Designing a minibinder against a Microbacteriaceae 3-hydroxyacyl-CoA dehydrogenase

How can a small helical protein cover a surface that is both oily and charged? The chosen site on this 3-hydroxyacyl-CoA dehydrogenase from Microbacteriaceae spans a helix and several strands, where leucines, valines and alanines lie among long, positively charged arginines. A binder has to shield the nonpolar groups from water without burying polar ones that lack a partner.

The target sequence is: MSLPLSAFDYRTLPLEAPALAKQEPVTTFFAPQPTARADLPDPEPVLARLTLLALEILEGSREIDQIARWLDDAVYRQLHKRVVLAARTRSLQGRSPRRVPFTLGRVVITEPRDGVVEGVVLVHARVRTRAVAIRLEGFDSRWRATAINVL

The 90-residue starting binder is: HHRTLFEAAEAAGQQALIDVLVRLLPDNPRVQALHELAERTPPSSELILQALELAADIAEEDPGVDPTDLQDELERSAVEEVEAAARPFE

Co-folded model of the target and the binder:
Amino acid sequence: MSLPLSAFDYRTLPLEAPALAKQEPVTTFFAPQPTARADLPDPEPVLARLTLLALEILEGSREIDQIARWLDDAVYRQLHKRVVLAARTRSLQGRSPRRVPFTLGRVVITEPRDGVVEGVVLVHARVRTRAVAIRLEGFDSRWRATAINVL
Amino acid sequence: HHRTLFEAAEAAGQQALIDVLVRLLPDNPRVQALHELAERTPPSSELILQALELAADIAEEDPGVDPTDLQDELERSAVEEVEAAARPFE
Repeated sequence: MSLPLSAFDYRTLPLEAPALAKQEPVTTFFAPQPTARADLPDPEPVLARLTLLALEILEGSREIDQIARWLDDAVYRQLHKRVVLAARTRSLQGRSPRRVPFTLGRVVITEPRDGVVEGVVLVHARVRTRAVAIRLEGFDSRWRATAINVL
Repeated sequence: HHRTLFEAAEAAGQQALIDVLVRLLPDNPRVQALHELAERTPPSSELILQALELAADIAEEDPGVDPTDLQDELERSAVEEVEAAARPFE
């Protein structure tokens, strides 16, 4: 039987090798190409890792540009808007960025169509459970987030 | 119909953000239009993006708008619904 997801420390997991090893940008002449699910890596570690990184970005302890290549443009703008709101909220409350301890729980995955994954990662913080919903779509043999909703 | 956990999370996040915008800016025509669109369409990450872009534009244009309600509502609103839908997976 697999170990429970809560026992696995996704904070140290590297992103999948193809995404981390991206060598050259697609030129303006060629657009990214959709990738079939069979040619894509396991989405669960990617969902878990992006969840941890997105939470750190919203807490102000990590820069959004560290994951920008995983995000389509709309998701980048969405997350950036969230970061700005969160930073202003902390400032109005007289608070500084800080790491908040949390543990990943269940990763619930559906595949609405080939090469598309919709996942929800449960996040157990001290006083409550949060959820991060992520849609991944395969382009150029890598997962790219086309939706991130941090709740 | 059955709603996946992802769809429940989208619905909760969208509702929280739109509720806060309506409370803060009940007479803003862009907020009213967004609210009406949300009532006629299924929840979606694209609509969440539109709501966040509107919220950020307003916060930038009016420093008196307190974004704390947006952040707190987003962090609070989905938990009970999502936890209930997720319980069979625990």

Every structure and outcome here is a computed prediction, not a measurement. Each round mutates the incumbent, the best binder so far, and compares the result with it. At the outset, the binder's first and fourth helices cover the target's strands, while its third helix and the beginning of its fourth meet the target's helix.

1. What does G64->K do in a binder loop where the glycine has no lasting contact with the target? The calculation is essentially indifferent, and the incumbent stays. The lysine finds no partner either, although elsewhere binder V82 loses touch with target A131. A side chain left in solvent probably has little to add or spoil.

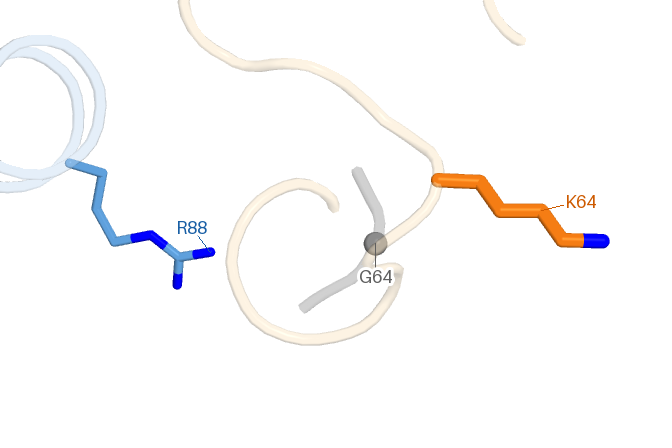
G64->K is shown with target R88, with the old side chain in gray, the new one in orange and target residues in blue. Only one of the repeated predictions is pictured each time, with dashes for its possible hydrogen bonds; the text follows the consensus of the predictions, so the two can differ.

2. What about L70->K + V82->N, in the fourth helix, where L70 rests against target L85 and V82 against target A131 and L151? The pair is strongly disfavored by the calculation, and no reliable binding arrangement emerges. Both mutations bring polar groups to nonpolar partners, which plausibly costs hydration without repaying it. Their separate shares are unknown.

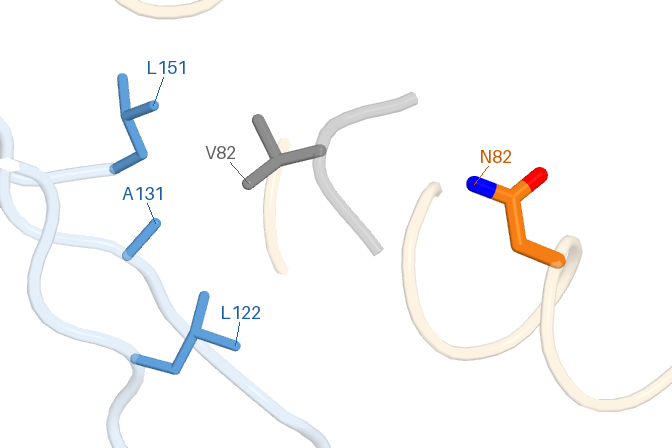
V82->N is superimposed on the earlier design's pose, with target L122, A131 and L151.

3. In the third helix, L52 lies against target Q78 and R82, and E53 forms a salt bridge with target R77. How does L52->P + E53->D fare? It is heavily disfavored, and the binder can no longer be placed with confidence. Proline lacks the amide hydrogen that a helix needs, while aspartate keeps the charge but shortens its reach. A distorted helix is a reasonable guess, though neither mutation is tested alone.

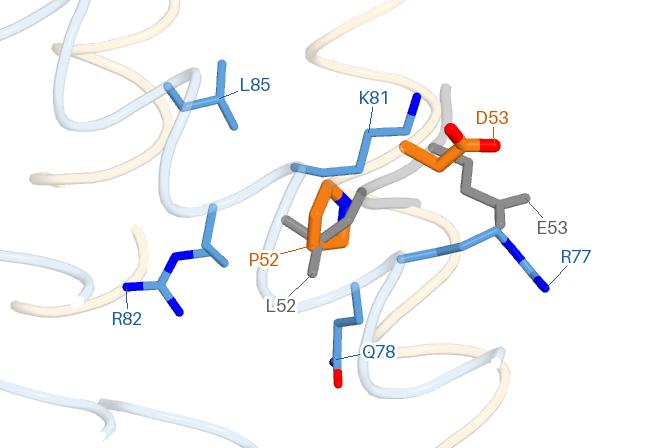
L52->P + E53->D is overlaid on the earlier design's pose, with target R77, Q78, K81, R82 and L85.

4. What follows from E46->D + A86->P, given that E46, in the third helix, has no regular target partner and A86, in the fourth, sits against target L122? The calculation disfavors this pair by a wide margin and yields no trustworthy complex. The proline is the likelier cause, since it could bend the helix where it crosses the target's strands, but this round cannot separate the two.

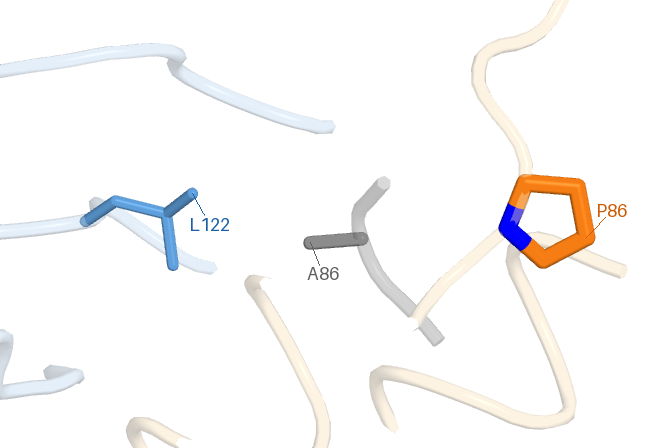
A86->P appears on the earlier design's pose, beside target L122.

5. E83, in the fourth helix, leans on target T129. What happens when E83->Q removes its charge? The result is about level with the incumbent, which is kept. Glutamine has nearly the same shape and still meets T129, suggesting that this contact needs no negative charge in the present arrangement.

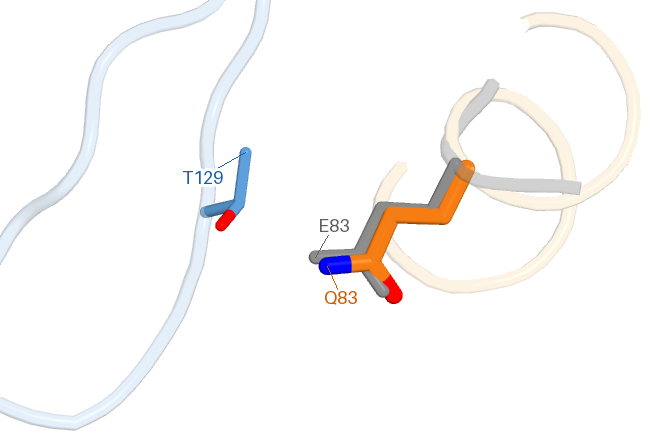
E83->Q is shown with target T129.

6. How does E46->D + V82->M compare, changing the unpartnered E46 together with the valine that covers target A131 and L151? It is strongly favored by the calculation and becomes the incumbent, so both mutations carry forward. D46 still has no consistent contact, and M82 only grazes target V120, A131 and L151.

Larger changes occur elsewhere. Binder I48 meets target Q78, A59 settles against target R88, and D62 gains a backbone hydrogen bond to that arginine. Meanwhile binder E53 loses its salt bridge, and P67 leaves target R88 and L92. A flexible, nonpolar methionine may let the helices seat differently, but the local contacts hardly explain the gain, and neither mutation can claim it alone. D46 is evidently tolerable here, which adds to the suspicion of proline in round 4.

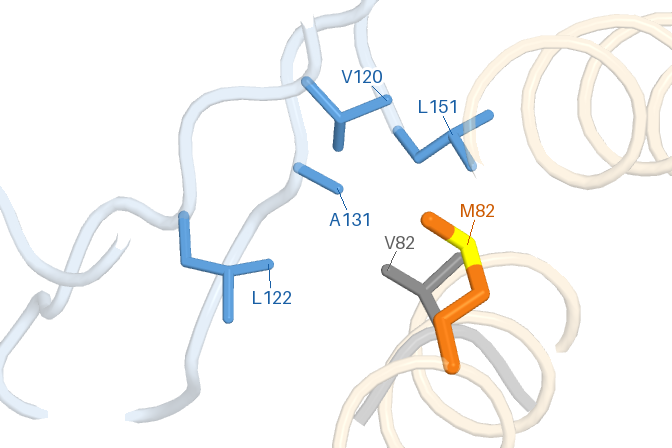
V82->M is shown with target V120, L122, A131 and L151.

7. L5, in the first helix, covers target V108 and V120, and I48, in the third, now touches target Q78. What comes of L5->Y + I48->L? The variant is strongly disfavored. Y5 still reaches both valines, but the binder moves and L48 meets target N149 instead. Despite some new contacts, binder A59, D62 and P63 all let go of target R88. Either the larger ring or the altered branching could be changing how the helices fit.

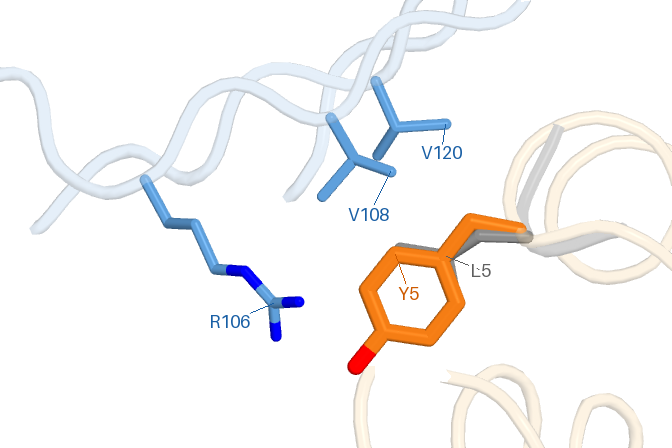
L5->Y is shown with target R106, V108 and V120.

8. What does V79->N do in the fourth helix, where the valine nestles among target T129, R130, A131 and L151? The calculation disfavors it sharply. The binder repositions, and N79 lies against target R128 and hydrogen bonds to it. Salt bridges appear from binder E10 to target R135 and from binder E53 to target R77, but the same contacts with target R88 disappear. The new polar interactions apparently cannot replace a well-seated nonpolar side chain.

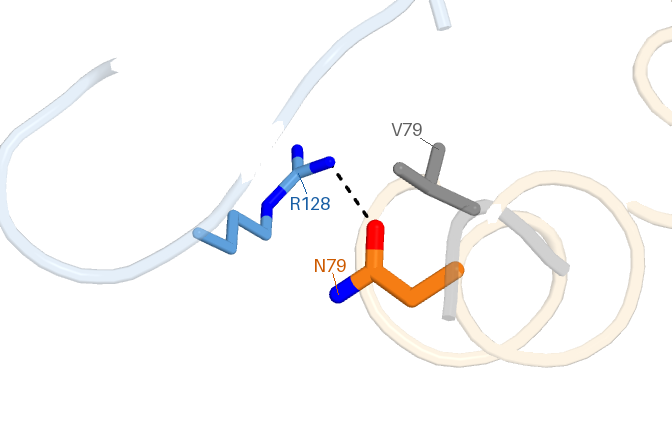
V79->N is shown with target R128, with the old binder laid onto the new pose.

9. A9, in the first helix, just brushes target A133 and L151. How is A9->R received? It is heavily disfavored, with no dependable placement of the binder. A light contact need not mean spare room: arginine probably crowds this nonpolar spot, and it brings positive charge to a site already rich in it.

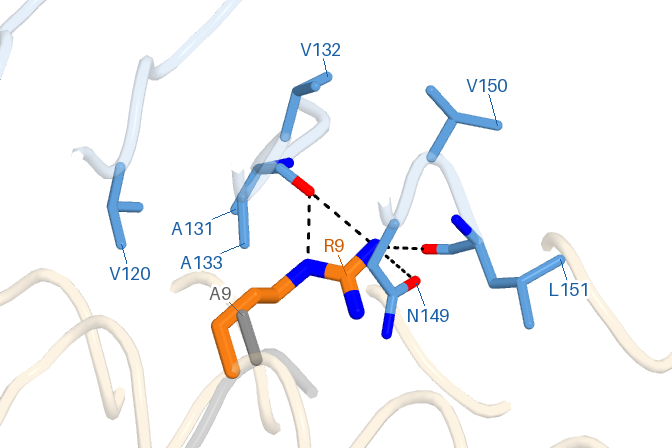
A9->R is shown with target V120, A131, V132, A133, N149, V150 and L151.

10. Where does L5->E + D69->L lead, when L5 lies on target V108 and V120 and D69, in the fourth helix, only skims target Q93? The calculation strongly disfavors the pair and settles on no credible complex. Pressing a carboxylate against valines is the more obvious cost, although the new leucine may contribute. Both replacements of L5 have come with a second mutation, so the case for leucine remains indirect.

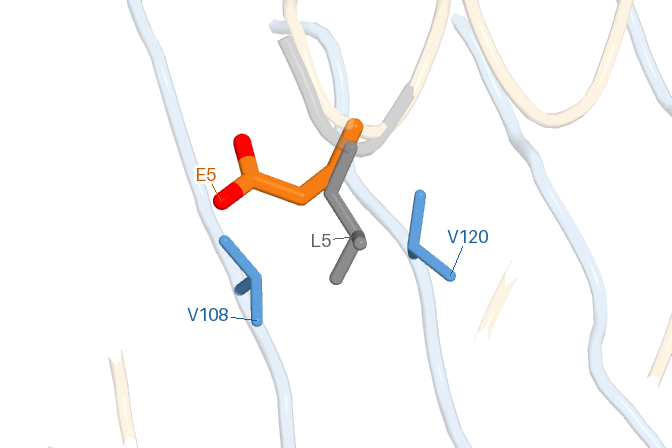
L5->E is shown with target V108 and V120.

11. Late in the fourth helix, R87 makes glancing contact with target R106. What is the effect of R87->W? It is disfavored by a large margin, even though it separates like charges. The tryptophan finds no stable partner. Binder P67 gains contacts with target R88, T89 and L92, while A59, D62 and P63 lose theirs with R88. The local contacts do not explain this distant rearrangement.

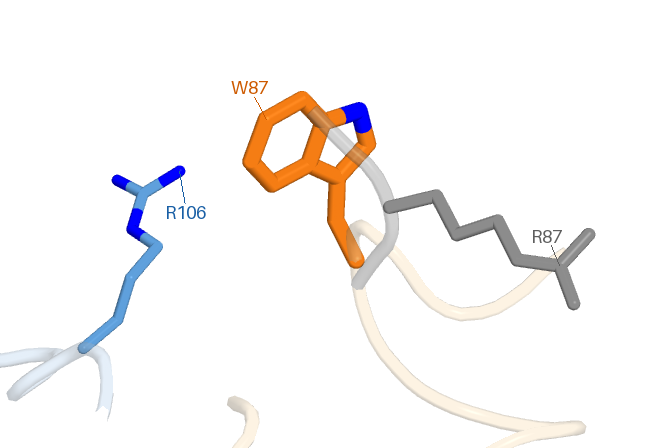
R87->W is shown with target R106, with the old binder laid onto the new pose.

12. R76, also in the fourth helix, lies alongside target R128. What does reversing its charge with R76->E bring? The mutation is strongly disfavored by the calculation. E76 forms no salt bridge and loses the contact altogether. Binder M82 sits more closely on target A131, but the backbone hydrogen bonds from binder D62, P63 and V65 to target R88 vanish. Arginines can stack despite their charge, so the original side chain may offer a fit that the shorter glutamate cannot.

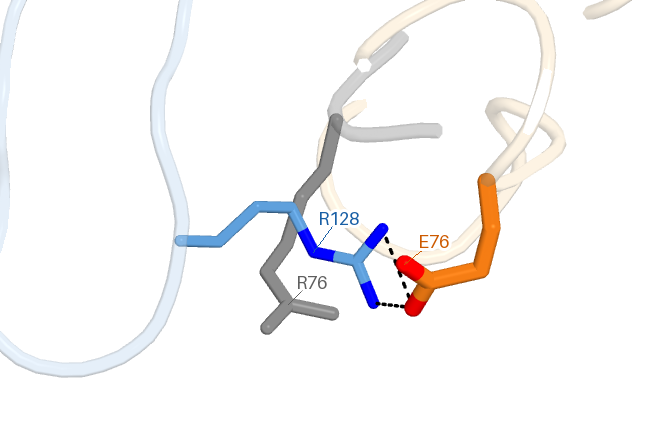
R76->E is shown with target R128, with the old binder laid onto the new pose.

13. D66, in the loop before the fourth helix, touches target T89 and hydrogen bonds to it. What happens with D66->S? The calculation again disfavors the change strongly. Serine does not keep the contact, and the binder slides. Binder P67 and T68 meet target L92 and Q93, but A59, D62 and P63 release target R88. Aspartate's longer reach and stronger hydrogen bond acceptance may be holding this loop in place.

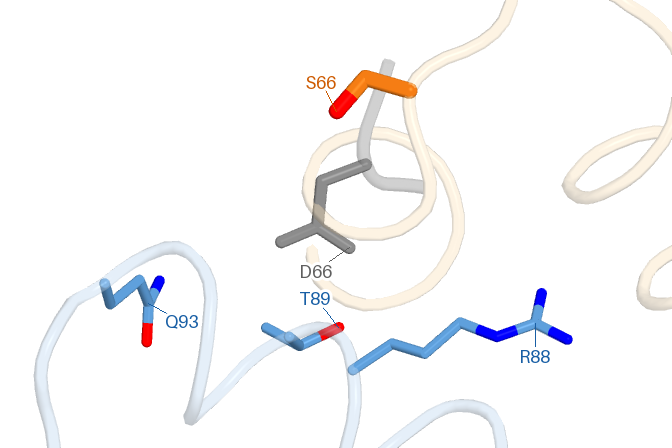
D66->S is shown with target R88, T89 and Q93.

14. F6, in the first helix, spreads over target E118, A133, I134 and R135. How does F6->N turn out? It is favored by the calculation, a clear though smaller gain than in round 6, and joins D46 and M82 in the new incumbent. N6 lies against target E118, makes a backbone hydrogen bond with it, and also hydrogen bonds to the backbone of target I134.

The binder resettles, so that its T4 and L5 also hydrogen bond to target E118 and L5 reaches target T110. Its third helix gives up some contacts with target R77 and Q78. The small amide probably lets the first helix approach the strands more closely, where polar partners are available to it.

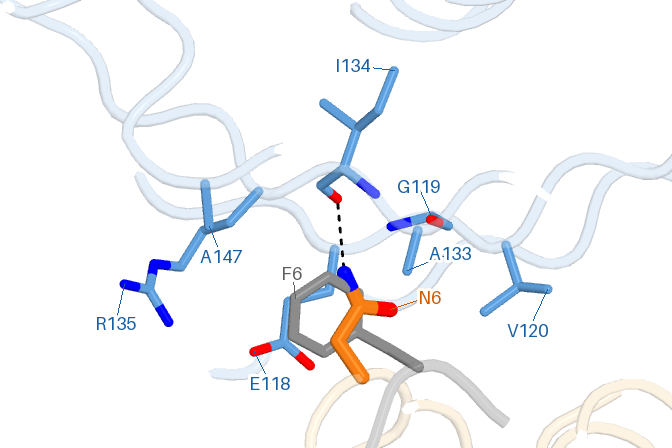
F6->N is shown with target E118, G119, V120, A133, I134, R135 and A147.

15. Binder L52 now rests on target R82. What does L52->F change? The calculation has no real preference, and the incumbent stands. The ring keeps the contact with R82, while binder A56 loses target R88 and binder E75 lies less closely against target R130. This position seems to accept either bulky nonpolar residue, so the loss in round 3 need not reflect a strict demand for leucine.

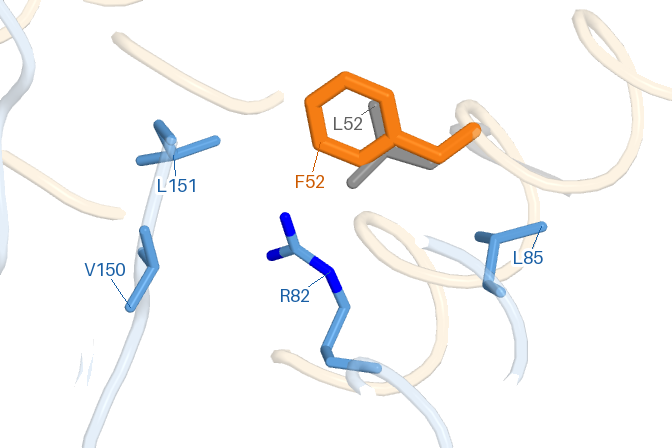
L52->F is shown with target R82, L85, V150 and L151.

16. E75, in the fourth helix, forms salt bridges with target R128 and R130. What is the result of E75->W? It comes out roughly even, and the incumbent is retained. Tryptophan lies against both arginines and hydrogen bonds to the backbone of target L151. Binder Q71 trades target T89 for a hydrogen bond to Q93, and binder L49 leaves target R82. An aromatic face can interact well with arginine, which may offset the lost salt bridges.

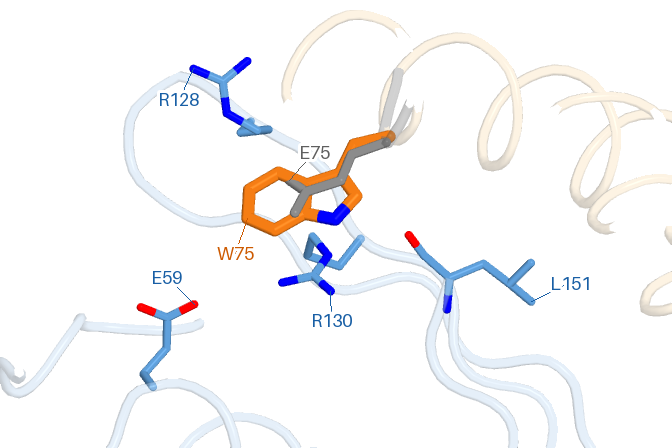
E75->W is shown with target E59, R128, R130 and L151.

The best design overall is that of round 14, carrying F6->N + E46->D + V82->M. The calculation strongly favors it over the start and predicts its interface with confidence.

Its sequence is: HHRTLNEAAEAAGQQALIDVLVRLLPDNPRVQALHELAERTPPSSDLILQALELAADIAEEDPGVDPTDLQDELERSAVEEMEAAARPFE

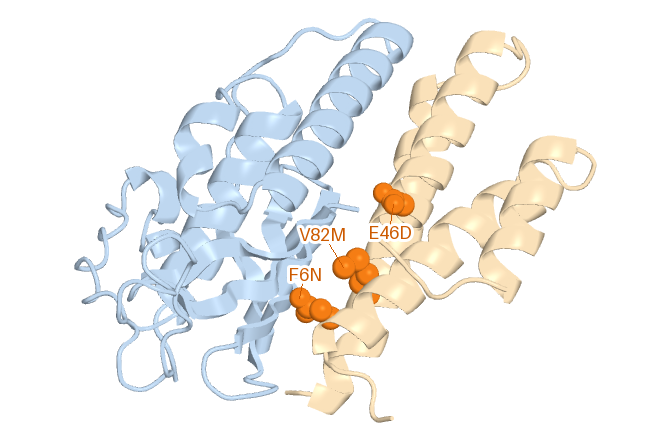
The final complex is shown with the target in pale blue, the binder in pale orange and the side chains that differ from the start as orange spheres.

What, then, does this target want? The predictions favor nonpolar side chains over its strands: binder L5 against target V108, T110 and V120, and binder V79 and M82 around target A131, with M82 also reaching L151. They favor small residues at binder positions 9 and 86, and asparagine at position 6, where target E118 and the backbone of I134 offer hydrogen bonds.

Along the target's helix, the final model has binder D46 hydrogen bonded to Q78, and leucine or phenylalanine serves at binder position 52 against R82. Target R88 stays engaged, now through salt bridges from binder D57 and E60, though these acids are never varied. Binder D72 and E75 pair with target R128, and binder E83 and E90 with target R106. Position 75 accepts either an acid or a large aromatic ring.

The predictions argue against prolines within the contacting helices, polar or charged groups on the nonpolar patches, and a long, charged side chain at position 9. They also favor keeping binder D66, R76 and R87, at least in the arrangement where these are tested. Charge alone is a poor guide at this site, and each mutation is best judged by how the whole binder sits afterward.